A protein surface that mixes exposed hydrophobic side chains with charged ones poses a double problem: a binder must cover the greasy patches without leaving a buried charge unpaired. The site considered here, on a bacterial Nudix hydrolase domain-containing protein, is such a surface, and the binder is a nanobody.

Target sequence: MSESLYTHAGGIVIRFEDKRPQYLLVRSSTDMSCWIFPKGHIKPGESPEMAALREVREETGIIAEILSILCESNFAKETERVRVLYFVMRYRESGDALEDREVKWCGYEEAIATLSFDDAREILRKANAFFRSSL

Starting nanobody: EVQLVESGGGTVQPGGSLRLSCEVSGTGFVPFYMGWDRQAPGKQRELVATIVNGTITTYADSVKGRFAISRDKDKNTVYLEMNNLKPEDTAVYYCDVLALNLVDGEYDESWGQGTQVTVSS

A model of the two together, with the target as the first chain:
């Protein structure tokens, strides 16, 4: 049911360096001047969860664990509607990426400054608040 | 720092049950992710079960319907109820905790020392 609502899935991957959160950003494949969160198309028969994990692995080489659904992001692209379901994720280990895209781990303030779009910055604010809102 | 005290391991016959416990302590720390990994001899460490924000649970496919993770709200203790145990469940089980320190805003990732679970006929 919910799988038919989303065309894409992505991840906000968090790791901890020196006890501080770092967020995984990647260069956009369509505009390499831009930094975004990893995301991609959901394949037929694939859940949004599996798609998000696969796309993170393929684009960045990172193997992550989903912590929760975070939010959706919707926009129009020419003749198509793009609906992305984002998950907050925990870093587990590094593997081999399938794509040759520049990746970057950023602390919160650096990530806010590095992300290219206001909607991505809002998604980051939600991810950063995720753990604190549950306390 | 967060400190973890694991207990509840042991040896059981196939079909038996065990309950693992992990007590989490540390002044100023609030756990928000608690869970269990395991590692069998010669195998990679694998995620078994997690509980996030005290309510969101996940399980590895190999343990669904047999294992249950839970958290005591009044204590920072996570439990893994393991039922219908099989020889392939034999492993060292590690408690896995993420906590936020309310005093300095720092995060702590902690792993237990491990507790042995052995399922043998």
């Amino acid at each position: 049911m919910s799988e038919s609502l989303y065309t894409h899935a992505g991840g906000i991957v968090i790791r901890f360096e020196d006890k501080r959160p770092q967020y995984l950003l990647v260069r956009s494949s369509t505009d390499m001047s831009c930094w975004i969160f990893p995301k991609g198309h959901i394949k037929p028969g694939e859940s949004p969860e599996m798609a998000a994990l696969r796309e993170v692995r393929e684009e960045t080489g990172i193997i992550a664990e989903i912590l929760s659904i975070l939010c959706e992001s919707n926009f129009a692209k020419e003749t198509e509607r793009v609906r992305v379901l984002y998950f907050v994720m925990r870093y587990r280990e590094s593997g081999d990426a399938l794509e040759d895209r520049e990746v970057k781990w950023c602390g919160y303030e650096e990530a806010i400054a590095t992300l290219s779009f206001d909607d991505a910055r809002e998604i980051l604010r939600k991810a950063n608040a995720f753990f604190r809102s549950s306390l | 720092e967060v400190q973890l005290v694991e207990s509840g391991g042991g040896t059981v016959q196939p079909g038996g049950s065990l309950r693992l416990s992990c007590e989490v302590s540390g002044t100023g720390f609030v756990p928000f992710y608690m869970g269990w990994d395991r590692q069998a001899p010669g195998k990679q460490r694998e995620l078994v079960a997690t509980i996030v924000n005290g309510t969101i649970t996940t399980y590895a496919d190999s343990v669904k319907g047999r294992f249950a993770i839970s958290r005591d709200k009044d204590k920072n203790t996570v439990y893994l109820e393991m039922n219908n145990l099989k020889p392939e469940d034999t492993a060292v089980y590690y408690c896995d905790v993420l906590a936020l320190n309310l005093v300095d805003g720092e995060y702590d990732e902690s792993w237990g020392q491990g507790t042995q679970v052995t399922v043998s006929s």

Residues are numbered sequentially along each chain, not by an antibody scheme. All structures and outcomes come from computational prediction, with nothing measured in a laboratory. Each round modifies the reference, the best design so far, and only improvements are carried forward.

## Round 1: Positions 32 and 50

Engineered into the starting design, threonine in place of Phe32 and isoleucine in place of Thr50 loosen predicted binding. Thr32 still meets target Phe131 and Ile50 reaches target Leu67, but binder Tyr33 loses its hold on target Glu65. Either substitution could be responsible.

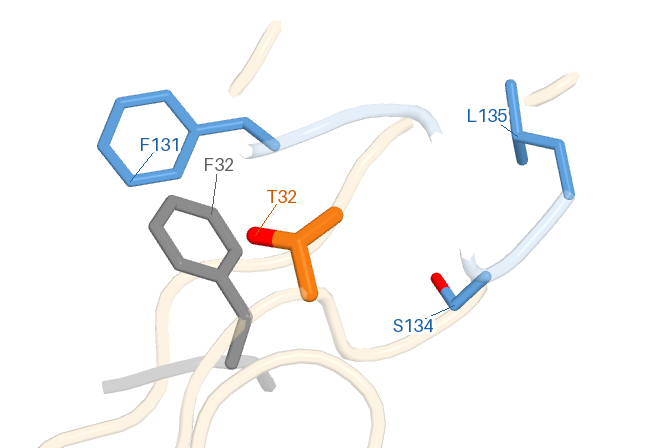
Threonine (orange) in place of Phe32 (gray), with target Phe131, Ser134 and Leu135 (blue). These views use one predicted model apiece and draw its polar contacts as dashes; the text counts only contacts that most of the models share.

## Round 2: Position 58

With arginine in place of Thr58, we expect stronger binding than the reference's. Threonine has no steady partner, whereas arginine lies against target Ile66, probably because its longer side chain spans the gap from CDR2. Arg58 is kept.

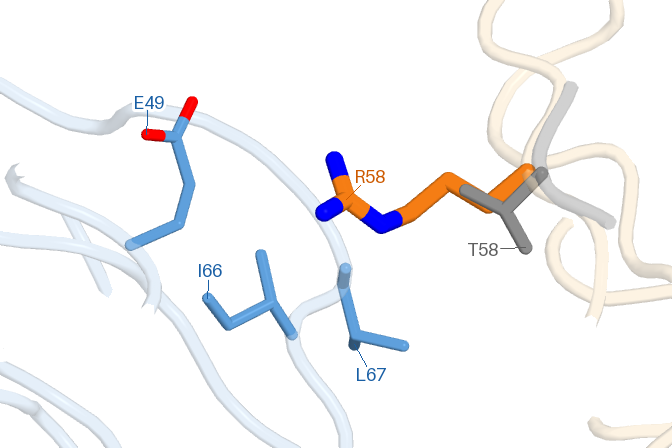
Arginine in place of Thr58, with target Glu49, Ile66 and Leu67.

## Round 3: Position 100

For valine in place of Leu100, the predicted verdict is neutral. Leucine in this CDR3 position rests on target Arg132 and Leu135, while the shorter valine only grazes the surface, so that packing appears dispensable.

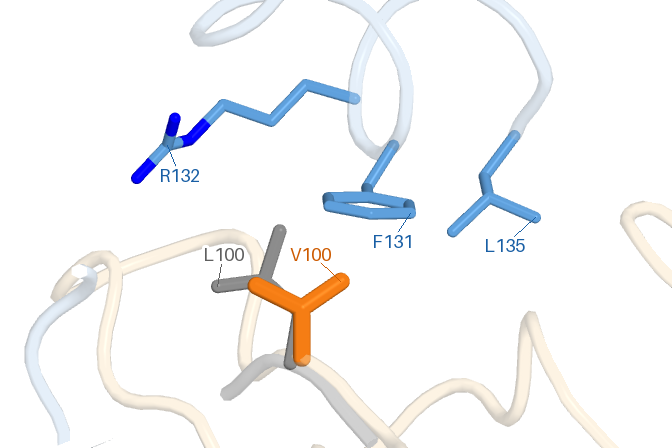
Valine in place of Leu100, with target Phe131, Arg132 and Leu135.

## Round 4: Position 52

Introducing asparagine in place of Val52 greatly loosens predicted binding. Valine sits against target Leu67 and Phe130, a hydrophobic patch that plausibly suits a polar amide poorly. The variant cannot be placed reliably, so its contacts are unknown.

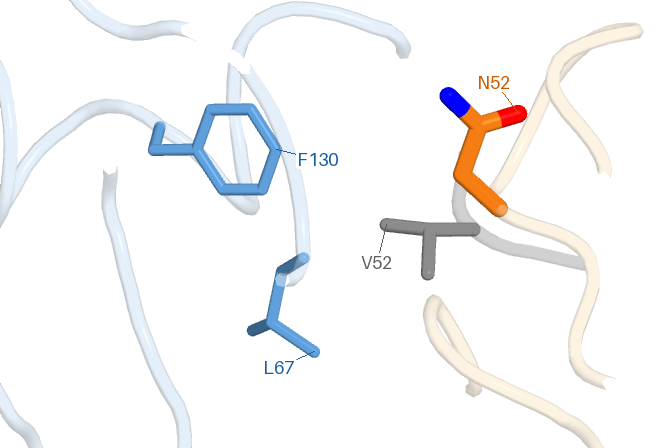
Asparagine in place of Val52, overlaid on the reference pose, with target Leu67 and Phe130.

## Round 5: Position 58

With lysine in place of Arg58, we expect much weaker binding. Both side chains are positive and both lie against target Ile66, so the contacts do not explain the loss.

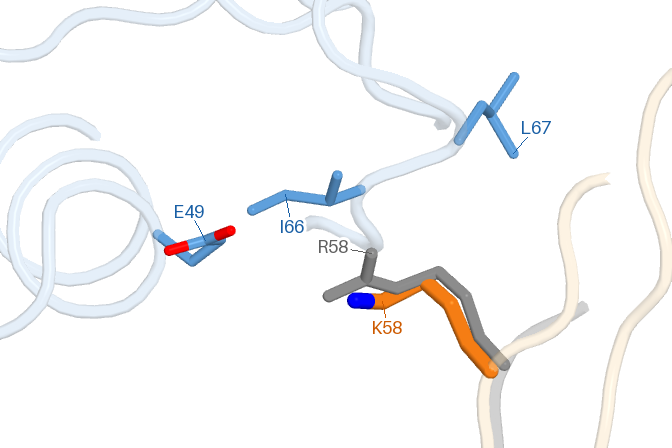
Lysine in place of Arg58, with target Glu49, Ile66 and Leu67.

## Round 6: Positions 96 and 100

For glutamate in place of Asp96 and valine in place of Leu100, the computed verdict is unfavorable. Valine alone is neutral in round 3, which points to glutamate. It retains the salt bridges to target Arg90 and Arg92, but its extra methylene may fit less comfortably.

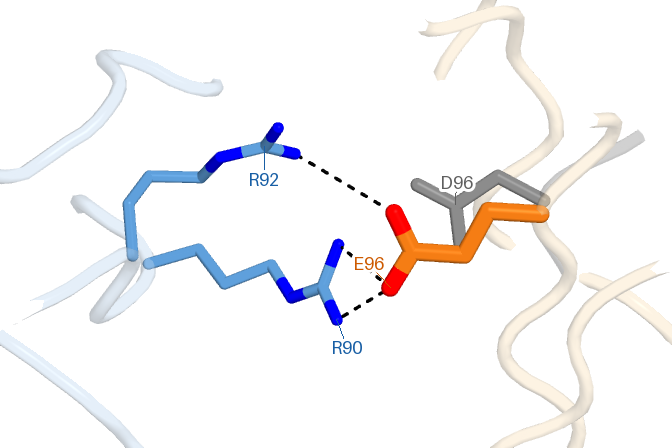
Glutamate in place of Asp96, with target Arg90 and Arg92.

## Round 7: Position 105

Built into CDR3, glutamate in place of Gly105 tightens predicted binding. Glycine hardly engages the target, whereas glutamate forms a salt bridge with target Arg132 and a backbone hydrogen bond to target Arg20. Polar partners for these arginines probably account for the gain, and Glu105 is kept.

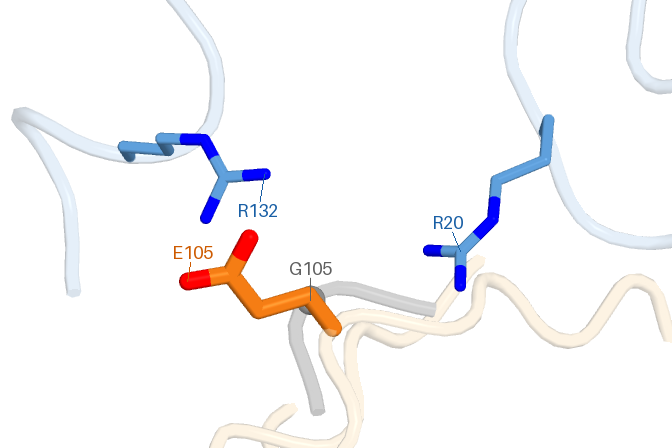
Glutamate in place of Gly105, with target Arg20 and Arg132.

## Round 8: Position 33

With isoleucine in place of Tyr33, binding is expected to be far weaker. This CDR1 tyrosine lies against target Glu65, Leu67 and Arg90 and hydrogen-bonds to the charged pair. Isoleucine keeps only the leucine contact, suggesting that hydrophobicity alone is insufficient here.

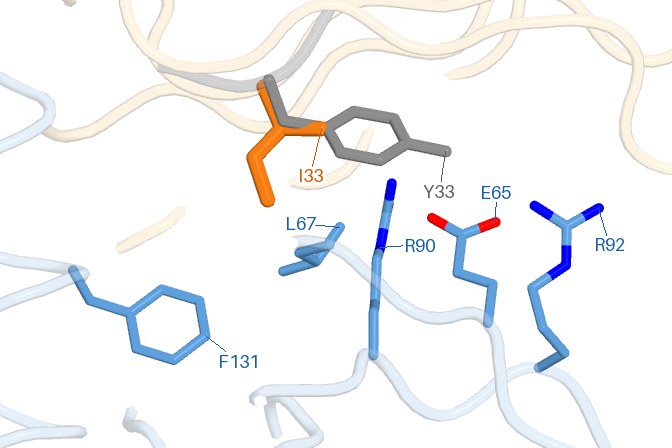
Isoleucine in place of Tyr33, with target Glu65, Leu67 and Arg90.

## Round 9: Positions 56 and 58

For valine in place of Ile56 and serine in place of Arg58, the predicted verdict is unfavorable. Position 56 gives up target Phe130, and position 58 loses both its packing against target Ile66 and a hydrogen bond to that residue's backbone. Both replacements seem too short, though their effects cannot be separated.

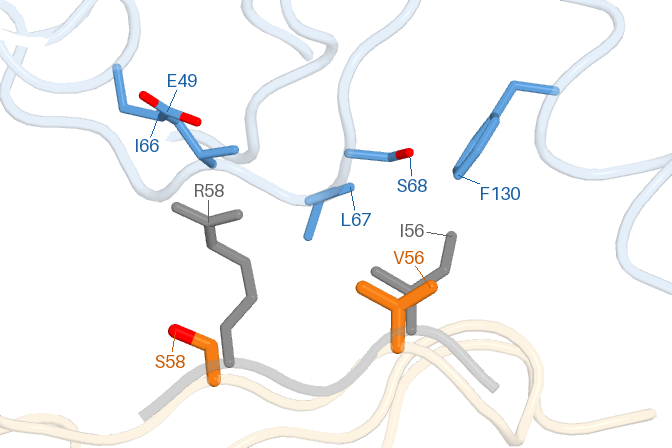
Valine in place of Ile56 and serine in place of Arg58, with target Ile66, Leu67 and Phe130.

## Round 10: Positions 107 and 109

Together, glutamine in place of Tyr107 and isoleucine in place of Glu109 sharply loosen predicted binding. In the reference, tyrosine covers target Phe16, Lys19, Pro21 and Phe131, while glutamate pairs with target Arg90. No dependable arrangement emerges for the variant, perhaps because it sacrifices a ring and a charge at once.

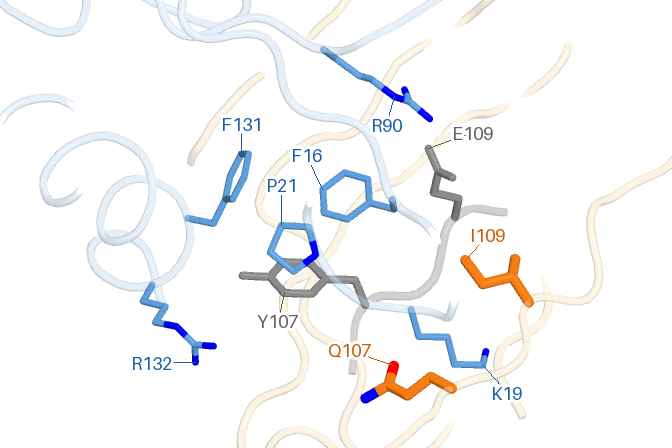
Glutamine in place of Tyr107 and isoleucine in place of Glu109, overlaid on the reference pose, with target Phe16, Arg90 and Phe131.

## Round 11: Positions 105 and 108

With asparagine in place of Glu105 and glutamate in place of Asp108, we expect binding on par with the reference's. Asparagine keeps the backbone bond to target Arg20 and hydrogen-bonds to target Arg132, so a full charge may be unnecessary, although a new salt bridge from binder Glu106 to target Lys19 could be compensating. Position 108 remains peripheral.

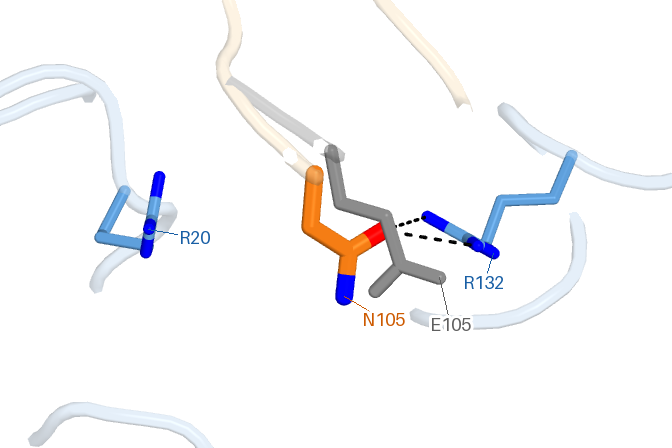
Asparagine in place of Glu105, with target Arg20 and Arg132.

## Round 12: Positions 102 and 107

For arginine in place of Leu102 and tryptophan in place of Tyr107, the computed verdict is favorable. Position 102 only brushes target Leu135 either way. Tryptophan stops packing against target Lys19 and Pro21 but retains target Phe16, Phe131 and the backbone hydrogen bond with Lys19. Its broader ring may suit the phenylalanines, but neither substitution is tested alone. Both are kept.

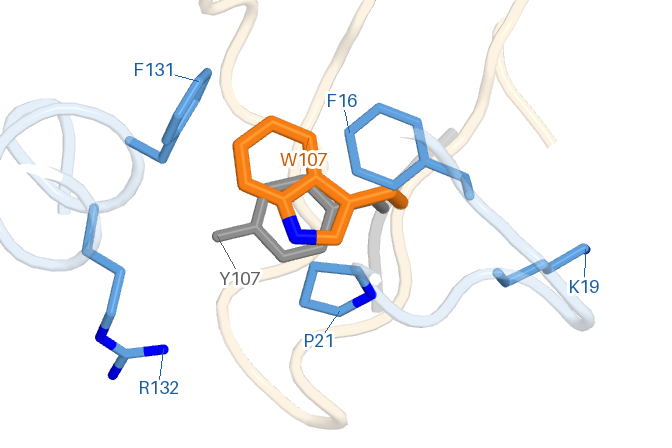
Tryptophan in place of Tyr107, with target Phe16, Lys19, Pro21 and Phe131.

## Round 13: Positions 32 and 33

Engineered into CDR1, isoleucine in place of Phe32 and histidine in place of Tyr33 greatly weaken modelled binding. Isoleucine loses target Phe130. Histidine still hydrogen-bonds to target Glu65 but no longer packs against it or target Arg90. The smaller pair probably covers this surface less well.

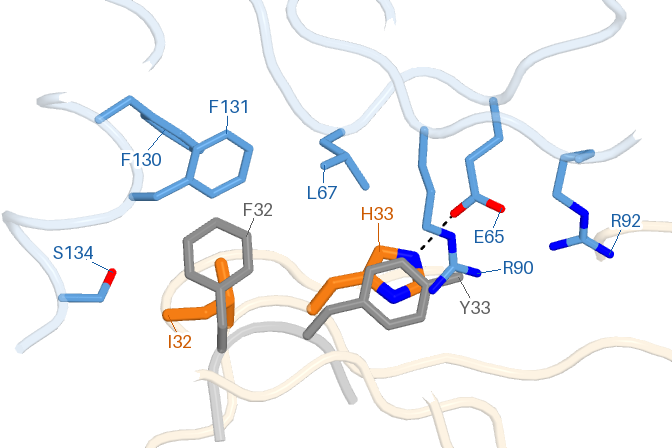
Isoleucine in place of Phe32 and histidine in place of Tyr33, with target Glu65, Arg90, Phe130 and Phe131.

## Round 14: Positions 100 and 106

With valine in place of Leu100 and leucine in place of Glu106, we expect stronger binding. Position 100 still touches target Leu135, while position 106 now lies along target Arg20 as well as Lys19, presumably against their hydrocarbon stems. Valine's neutrality in an earlier reference suggests that leucine supplies the gain. Both are kept.

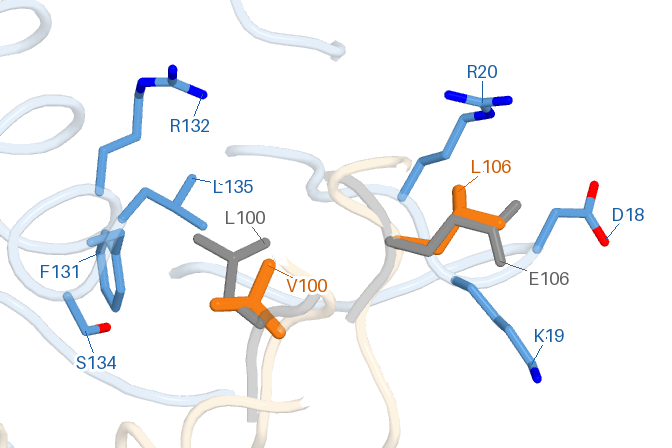
Valine in place of Leu100 and leucine in place of Glu106, with target Lys19, Arg20 and Leu135.

## Round 15: Positions 33 and 109

For glycine in place of Tyr33 and tyrosine in place of Glu109, the predicted verdict is strongly unfavorable. Glycine abandons target Glu65, Leu67 and Arg90. Tyr109 trades the salt bridge with target Arg90 for a hydrogen bond and packing, and loses target Phe16. Both changes may contribute.

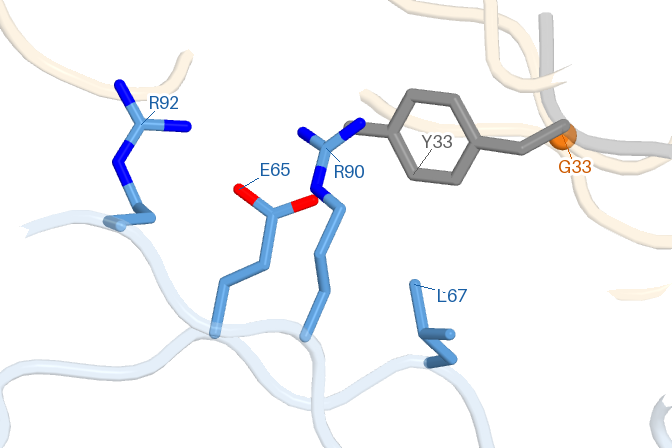
Glycine in place of Tyr33, with target Glu65, Leu67 and Arg90.

## Round 16: Position 50

Introducing valine in place of Thr50 preserves predicted binding. These similarly shaped residues both merely skim target Glu65. The salt bridge from binder Asp96 to target Arg92 disappears without evident cost.

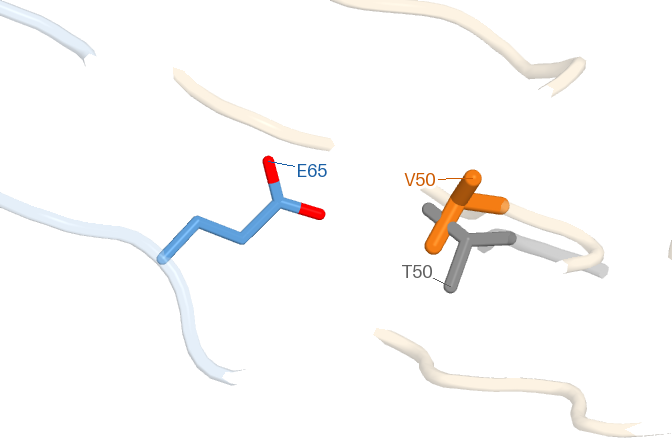
Valine in place of Thr50, with target Glu65.

## Round 17: Position 98

With phenylalanine in place of Leu98, we expect binding comparable to the reference's. The ring keeps target Phe16 and also reaches target Arg90, so an added contact need not bring an advantage. Leu98 stays.

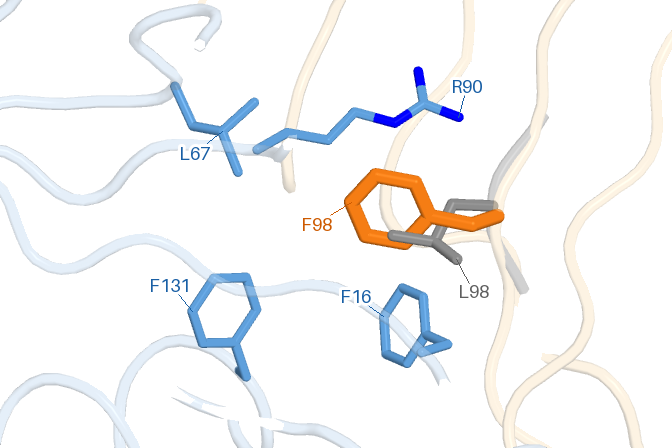
Phenylalanine in place of Leu98, with target Phe16 and Arg90.

## The resulting design

The best design is the reference from round 14, predicted to bind far better than the start and with a confidently modelled interface. Its new residues are Arg58, Val100, Arg102, Glu105, Leu106 and Trp107.

Final sequence: EVQLVESGGGTVQPGGSLRLSCEVSGTGFVPFYMGWDRQAPGKQRELVATIVNGTITRYADSVKGRFAISRDKDKNTVYLEMNNLKPEDTAVYYCDVLAVNRVDELWDESWGQGTQVTVSS

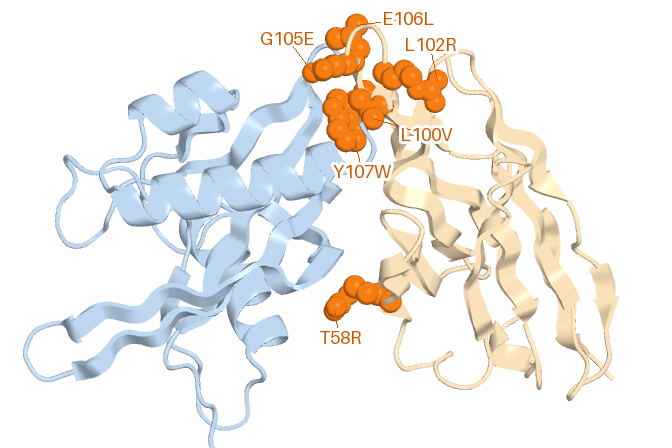
The final complex, with the target pale blue, the binder pale orange and the substituted side chains as orange spheres.

The predictions favor a binder with an aromatic and hydrophobic center. Its Tyr33 offers both ring and hydroxyl to target Glu65, Leu67 and Arg90, and a large aromatic at 107 covers target Phe16 and Phe131. Nonpolar residues at binder positions 32, 52 and 56 surround target Phe130.

Around that center, they favor arginine at 58 against target Ile66, leucine at 106 along target Lys19 and Arg20, and a hydrogen-bond acceptor at 105 for target Arg132. Binder Asp96 and Glu109 supply negative charge for target Arg90. Binder positions 50, 98 and 100 tolerate conservative changes. The changes to avoid are a smaller residue at 33, a polar amide at 52, lysine at 58, probably a longer acid at 96, and the joint loss of the ring at 107 and the acid at 109.